The target was RimM, a 16S rRNA processing protein from Coprothermobacter. The binding site lay along a pair of helices and the neighboring strands, where leucines and valines were interspersed with polar and charged side chains.

Target sequence: MQVKRNVVVKGIVTPWLKEDLKSKANALIKQTEIEMQTLERQLRQLSVMVPGENDAQKNLVRQQLQMELNDRETLVRQLRSDMANIDKLEDGEEVVYAVLEGYVEVQPGDRFEEKVNKAEIVIKDGEVVELRNA

Starting design, a 71-residue minibinder: SRFERAKERLPSLRFFLASFESHGDDVDAIEAALEERVAASPGVFEAAPEILLRMFRRAARQIEREEREER

A model of the two together, with the target as the first chain:
Amino acid sequence: MQVKRNVVVKGIVTPWLKEDLKSKANALIKQTEIEMQTLERQLRQLSVMVPGENDAQKNLVRQQLQMELNDRETLVRQLRSDMANIDKLEDGEEVVYAVLEGYVEVQPGDRFEEKVNKAEIVIKDGEVVELRNA
Amino acid sequence: SRFERAKERLPSLRFFLASFESHGDDVDAIEAALEERVAASPGVFEAAPEILLRMFRRAARQIEREEREER
């Protein structure tokens, strides 16, 4: 019987991985900051609307926009902190790089946890170097 | 589709999920992938998957509401 399972991709820390992680984090920061600029503009537009008109509706929209902005501010702050710490990763360590979805054949007699919960792919310098519980 | 509308509202999700396109139109599969990354062993980006999951869930709820209000 075919069963869907998650496959964790782990990267071995190398100079290549550190640069790849920094590049991805920076791209995400830049996109998130663009989204924040749009949200900030929308909040400013709400602040100049006439008081008293649809005040309950305006307050609901303001709260929703503020939640969106707060999440993005937190994301950028966390990503910048992570980027500052990338060079502190010890070469040879394994870190989670991605999570993929795959299929596995499950049969009577299989160890269930090993078949469905412990699949890993290890990469080094962009190359697959090990398969675990494949 | 609801999935394509969510992607348009959350461009930052695209950069984070390298396998984003492999999930097709399946919003539940994307949510499950984000949940699995939150549950995975700590990596370099420990808080980012949880924040992105929260953002994704909120966008999906908003799109569902808008679709219900459209006739």

None of these binders was made or tested, so every structure and binding effect is a prediction. Each round applied substitutions to the best binder so far, called the reference.

## Round 1: Phe15 and Arg58

Changing phenylalanine 15 to leucine and arginine 58 to tyrosine greatly weakened predicted binding. The variant had no reliable pose. Phe15, in helix 2, had rested against target Ala27, Leu28 and Gln31, while Arg58, in helix 4, had formed salt bridges with target Glu68 and Asp71. Reduced hydrophobic coverage, lost charge pairing or both could have been responsible.

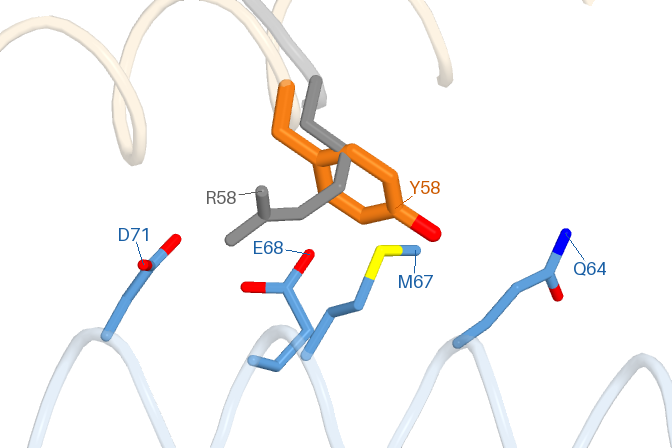
Arginine 58 to tyrosine, overlaid on the earlier pose near target Met67, Glu68 and Asp71, with the old side chain gray, the new one orange and target residues blue. Only one of the repeated predictions is pictured each time, with dashes for its possible hydrogen bonds; the discussion ignores those that don't recur across predictions.

## Round 2: Val44 and Pro49

With valine 44 to leucine and proline 49 to leucine, computed affinity came out ahead, giving a new reference. Loop residue 44 moved from target Leu21, Ile86 and Val95 to Leu89, and binder Ala48 gained contact with target Leu79. Residue 49 had no lasting target contact in either form, although removing proline may have steadied helix 4.

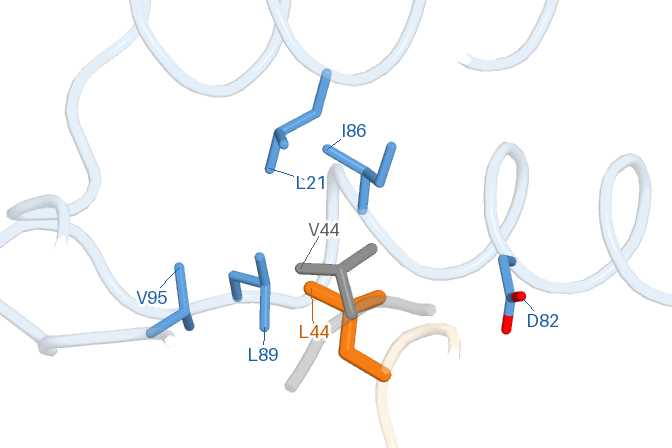
Valine 44 to leucine, with target Leu21, Ile86, Leu89 and Val95.

## Round 3: Arg37, Leu44 and Ala48

Arginine 37 to asparagine, leucine 44 to histidine and alanine 48 to phenylalanine shifted modelled binding very unfavorably. No dependable pose emerged. Arg37, in helix 3, had hydrogen-bonded to the backbone of target Tyr97, a reach asparagine probably lacked. Histidine brought polarity toward target Leu89, and phenylalanine may have crowded target Leu79.

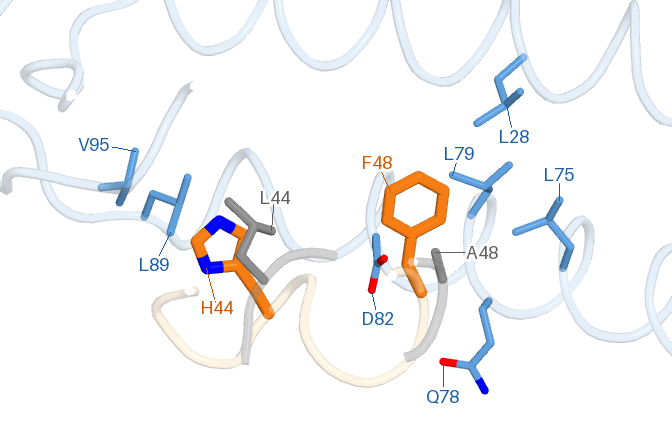
Alanine 48 to phenylalanine and leucine 44 to histidine, with target Leu75, Leu79 and Leu89.

## Round 4: Phe45 and Ile51

The variant with phenylalanine 45 to methionine and isoleucine 51 to serine was predicted to bind less strongly than the reference. Phe45, in a loop, had covered target Leu21, Ala25, Leu79 and Asp82; methionine met only Asp82. In helix 4, Ser51 kept target Leu75 and hydrogen-bonded to Gln78, but lost Asp71 and Thr74. The new bond apparently could not offset the reduced packing.

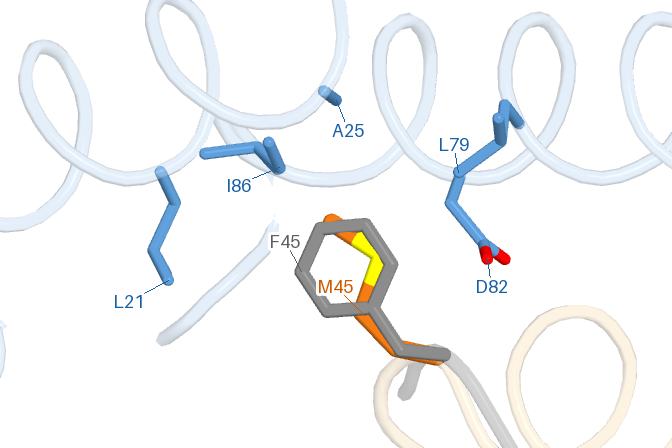
Phenylalanine 45 to methionine, with target Leu21, Ala25, Leu79 and Asp82.

## Round 5: Gln62

For glutamine 62 to tyrosine, predicted affinity came out about even, and the reference stood. Tyrosine gave this previously unengaged helix 4 position packing and a hydrogen bond with target Gln64. Such peripheral bonds may gain little over bonds to water.

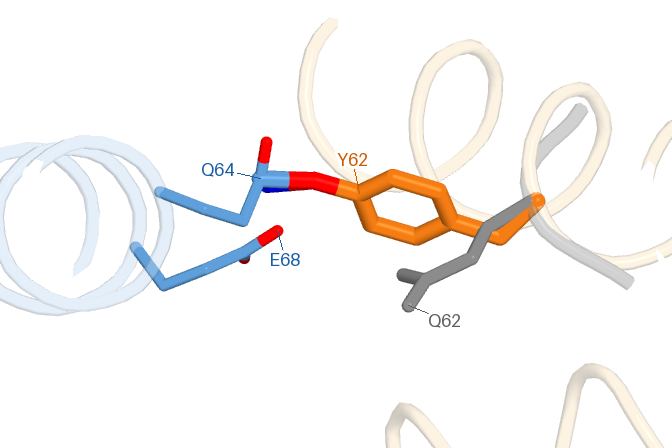
Glutamine 62 to tyrosine, with target Gln64 and Glu68.

## Round 6: Phe3 and Glu36

Phenylalanine 3 to leucine and glutamate 36 to aspartate shifted computed binding favorably, and both were kept. In helix 3, Glu36 had simply leaned against target Asn6, whereas the shorter aspartate hydrogen-bonded to it. Residue 3, in helix 1, stayed off the interface, so any contribution from it was presumably indirect.

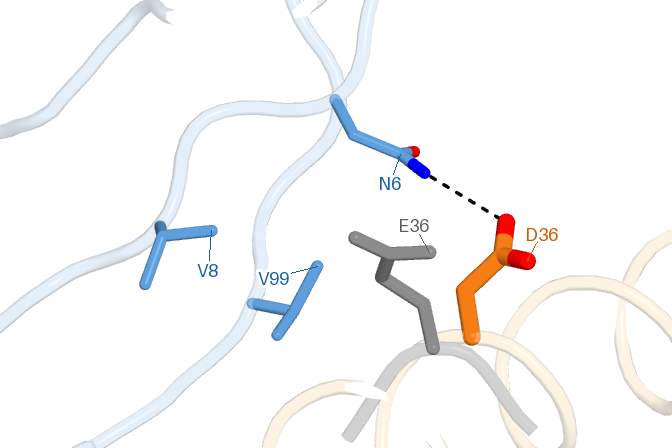
Glutamate 36 to aspartate, with target Asn6, Val8 and Val99.

## Round 7: Phe20 and Ala40

The variant carrying phenylalanine 20 to leucine and alanine 40 to serine was expected to bind far less strongly. It could not be placed with confidence. Loop residue Phe20 had grazed target Val99, and Ala40, in helix 3, had grazed Val96 and Val99. A hydroxyl may have suited these valines poorly, but such faint contacts hardly explained the loss.

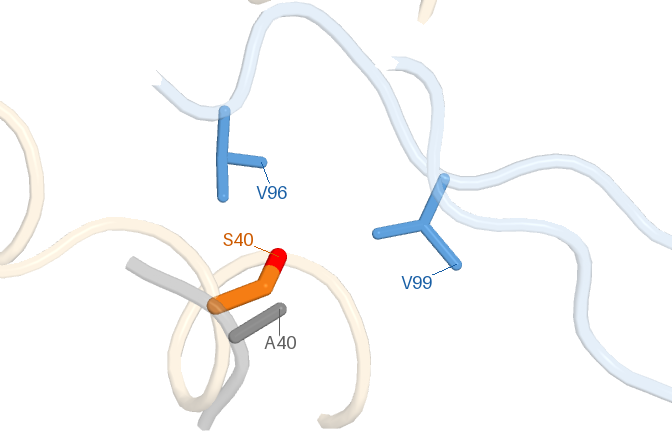
Alanine 40 to serine, overlaid on the earlier pose near target Val96 and Val99.

## Round 8: Val27

With valine 27 to leucine, predicted affinity came out ahead, and the variant became the reference. The contacts offered no explanation: this helix 3 position engaged the target in neither form, and binder Phe45 even lost a backbone hydrogen bond to target Asp82. Leucine favors helices more than valine does and may have stabilized the binder.

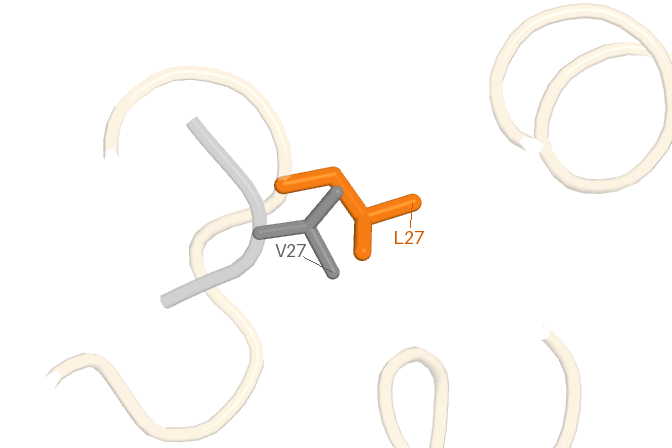
Valine 27 to leucine, with no target residue near enough to draw.

## Round 9: Arg9 and Phe15

Arginine 9 to lysine and phenylalanine 15 to arginine shifted modelled binding sharply for the worse. No trustworthy pose remained. Arg9, in helix 1, had made a backbone hydrogen bond with target Arg72, and lysine preserved its charge. The likelier cause was replacing the ring beside target Leu28 with a charged group.

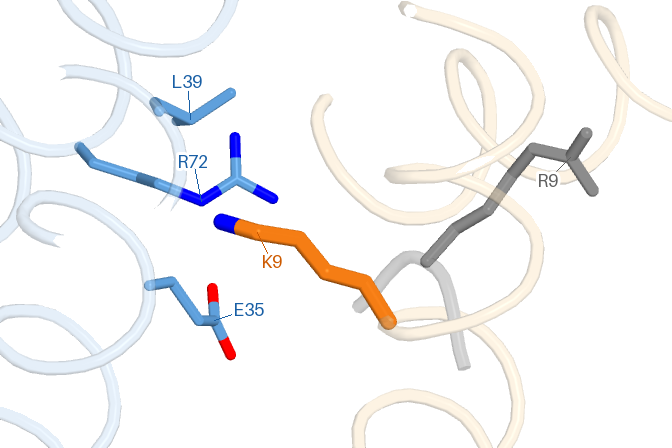
Arginine 9 to lysine, overlaid on the earlier pose near target Glu35, Leu39 and Arg72.

## Round 10: Leu44 and Ala47

The variant with leucine 44 to asparagine and alanine 47 to serine was predicted to bind less strongly. Leu44 had by then settled against target Asp82 and Ile86; asparagine exchanged that packing for a hydrogen bond to the backbone of target Val96. Residue 47, in helix 4, still met target Gln78, which pointed tentatively to position 44 as the cost.

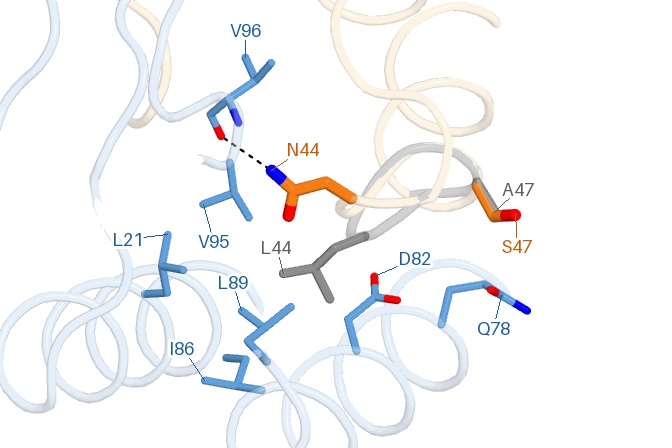
Leucine 44 to asparagine and alanine 47 to serine, with target Gln78, Asp82, Ile86 and Val96.

## Round 11: Phe45 and Ala48

For phenylalanine 45 to isoleucine and alanine 48 to lysine, computed affinity came out behind. The binder shifted, and Ile45 lay against target Val96 instead of the patch around Leu21 and Leu79. Lys48 also left target Leu79, meeting Gln78 and forming a salt bridge with Asp82. Charge pairing seemed a poor substitute for the hydrophobic fit.

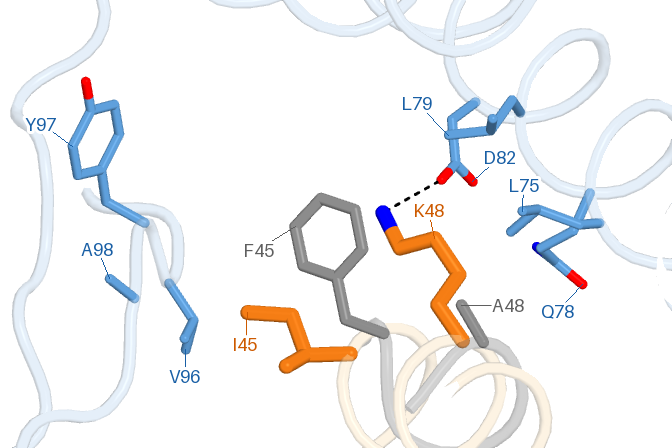
Phenylalanine 45 to isoleucine and alanine 48 to lysine, with the old binder overlaid on the new pose near target Leu79, Asp82 and Val96.

## Round 12: Met55

Methionine 55 to tryptophan shifted predicted binding very unfavorably. Both side chains reached from helix 4 to target Asp71, Arg72 and Leu75. Binder Arg58 lost its salt bridge to target Glu68, while binder Ser12 and Phe16 gained contacts. These changes scarcely accounted for so large a loss, though the rigid ring may have fitted less well than flexible methionine.

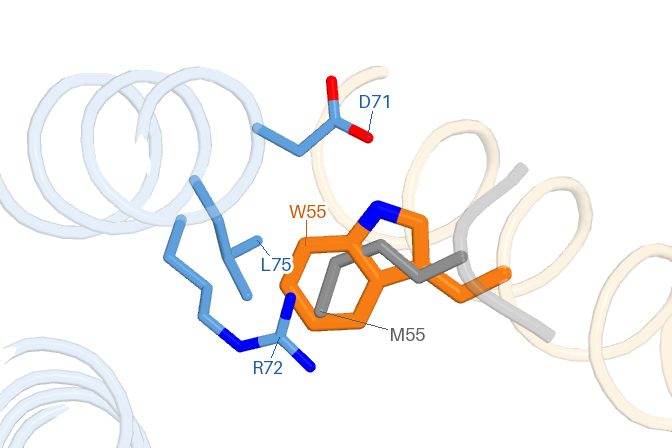
Methionine 55 to tryptophan, with target Asp71, Arg72 and Leu75.

## Round 13: Arg14 and Phe45

The variant with arginine 14 to glycine and phenylalanine 45 to asparagine was expected to bind much less strongly. Glycine removed a hydrogen bond to target Gln31 and may have loosened helix 2. Asn45 only brushed target Asp82, abandoning the nonpolar surface of Leu21, Ala25 and Leu79.

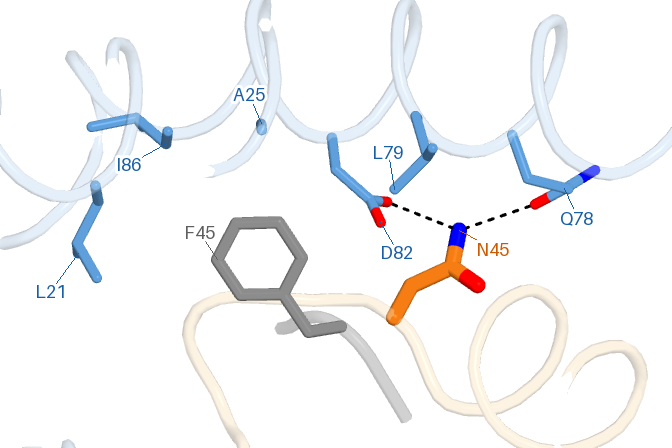
Phenylalanine 45 to asparagine, with target Leu21, Ala25, Leu79 and Asp82.

## Round 14: Phe15 and Gln62

With phenylalanine 15 to lysine and glutamine 62 to glycine, modelled affinity fell far behind. The pose became uncertain. Gln62 had made no lasting target contact, so suspicion fell on the loss of the ring beside target Leu28, although glycine could also have weakened helix 4.

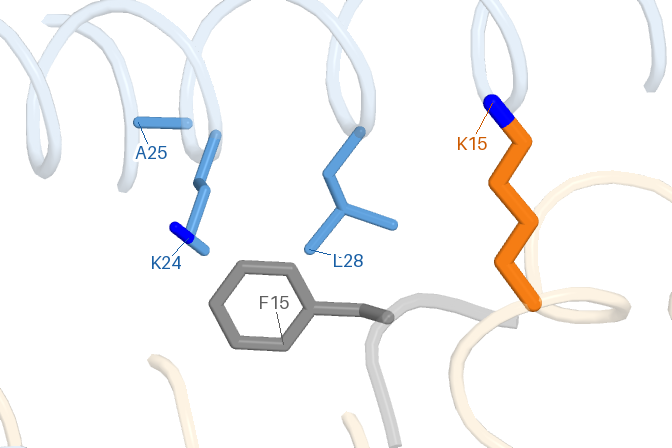
Phenylalanine 15 to lysine, overlaid on the earlier pose near target Lys24, Ala25 and Leu28.

## Round 15: Arg37 and Arg54

Arginine 37 to aspartate and arginine 54 to tryptophan shifted computed binding strongly for the worse. No reliable pose was found. Aspartate lacked the long chain that had lain along target Ala98 and Val99, and tryptophan could not reproduce the salt bridge from helix 4 to target Asp71.

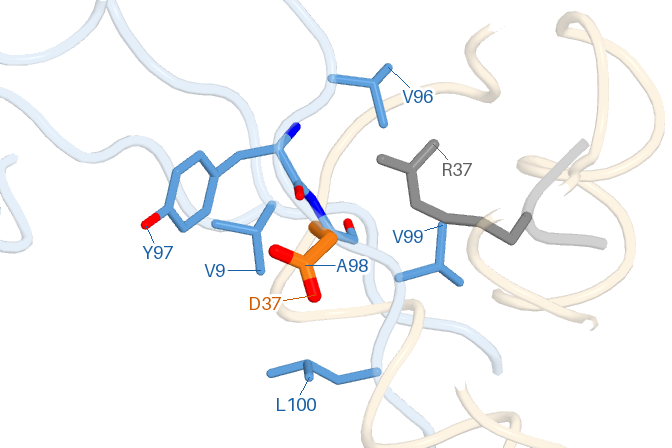
Arginine 37 to aspartate, overlaid on the earlier pose near target Tyr97, Ala98 and Val99.

## Round 16: Arg37, Arg54 and Met55

The variant with arginine 37 to leucine, arginine 54 to glycine and methionine 55 to histidine was predicted to bind far less strongly. It too lacked a dependable pose. Leucine offered a shorter chain to target Val99, glycine removed a charge partner of target Asp71, and histidine set a polar ring near target Leu75. Their effects could not be separated.

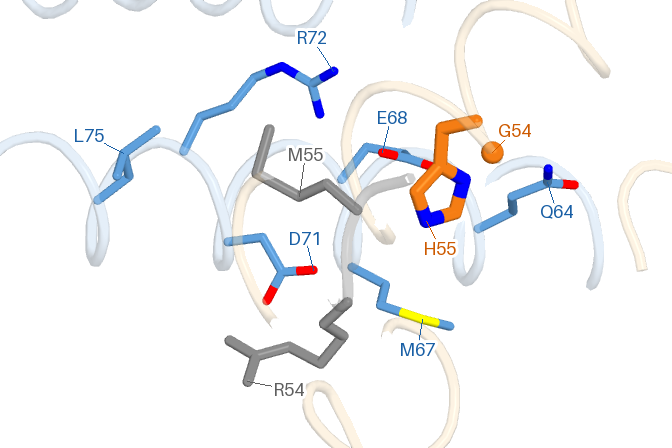
Methionine 55 to histidine and arginine 54 to glycine, overlaid on the earlier pose near target Asp71, Arg72 and Leu75.

## Round 17: Ala6, Leu10 and Phe20

With alanine 6 to leucine, leucine 10 to arginine and phenylalanine 20 to leucine, predicted affinity came out ahead, and all were kept. Their own contacts explained little. Leu6, in helix 1, stayed off the target, loop residue Arg10 approached the like charge of target Arg72, and Leu20 grazed target Glu101. Elsewhere, binder Leu44 gained target Asn85 and binder Ile51 gained target Gln78, while binder Phe15 and Asp36 lost contacts. Tolerance of Leu20 here suggested that Ser40 had been the liability in round 7, although the surrounding sequence differed.

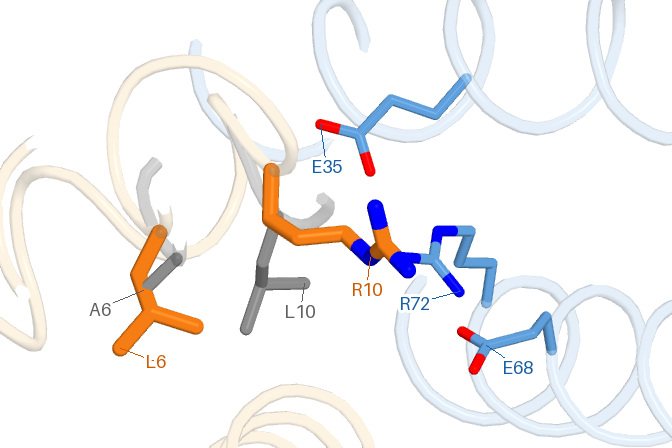
Leucine 10 to arginine and alanine 6 to leucine, with target Glu35, Glu68 and Arg72.

## Round 18: Arg10, Asp36 and Phe45

Arginine 10 to phenylalanine, aspartate 36 to leucine and phenylalanine 45 to leucine shifted modelled binding very unfavorably. The binder could not be placed reliably. Arg10 had sat near target Arg72, and Asp36 had only skimmed target Asn6. The more plausible loss was the Phe45 ring against target Leu21, Leu79 and Asp82.

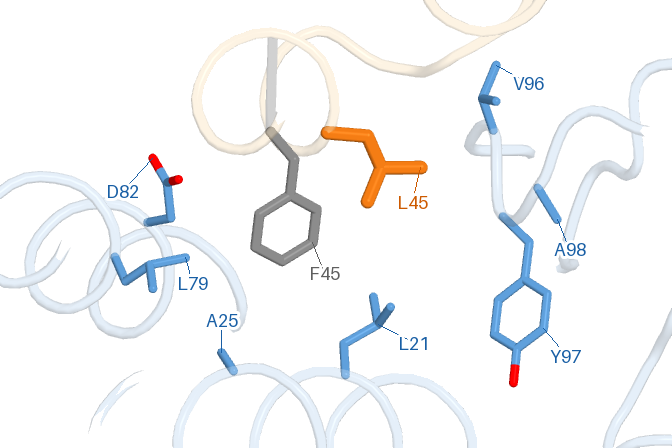
Phenylalanine 45 to leucine, overlaid on the earlier pose near target Leu21, Leu79 and Asp82.

## The resulting design

The best design was the round 17 reference, which combined the substitutions of rounds 2, 6, 8 and 17. It was predicted to bind far better than the start, with a confidently modelled interface.

Final sequence: SRLERLKERRPSLRFFLASLESHGDDLDAIEAALEDRVAASPGLFEAALEILLRMFRRAARQIEREEREER

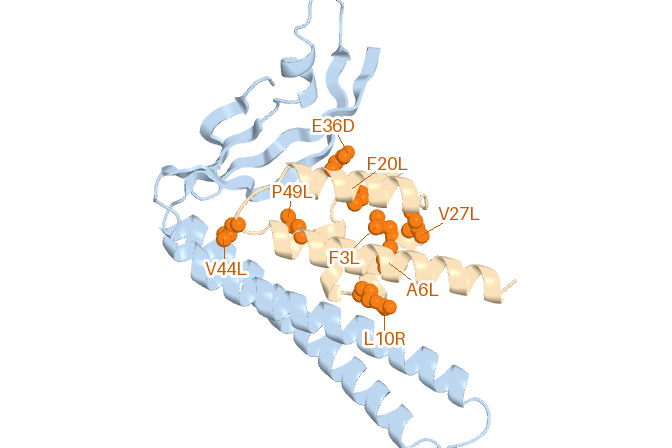
The final complex, with the target pale blue, the binder pale orange and side chains differing from the start as orange spheres.

## What the target wanted

The predictions favored a hydrophobic center: binder Phe45 against target Leu21 and Leu79, Leu44 beside it, small Ala48 at target Leu79, and Ile51, Leu52 and Met55 around target Leu75. Binder Arg54 and Arg58 paired with target Asp71, and Ser12 hydrogen-bonded to target Glu35. Along the strand, long Arg37 and small Ala40 met target Val99. The accepted substitutions left these residues in place, apart from introducing Leu44, and several put leucine away from the interface.

The predictions disfavored tryptophan at binder position 55 and trading hydrophobic packing for polar contacts. Every variant replacing Phe15, Arg37, Phe45, Arg54 or Arg58 fared worse, though always with other substitutions present, so these residues were best retained, even Phe15, which ended without a steady target contact.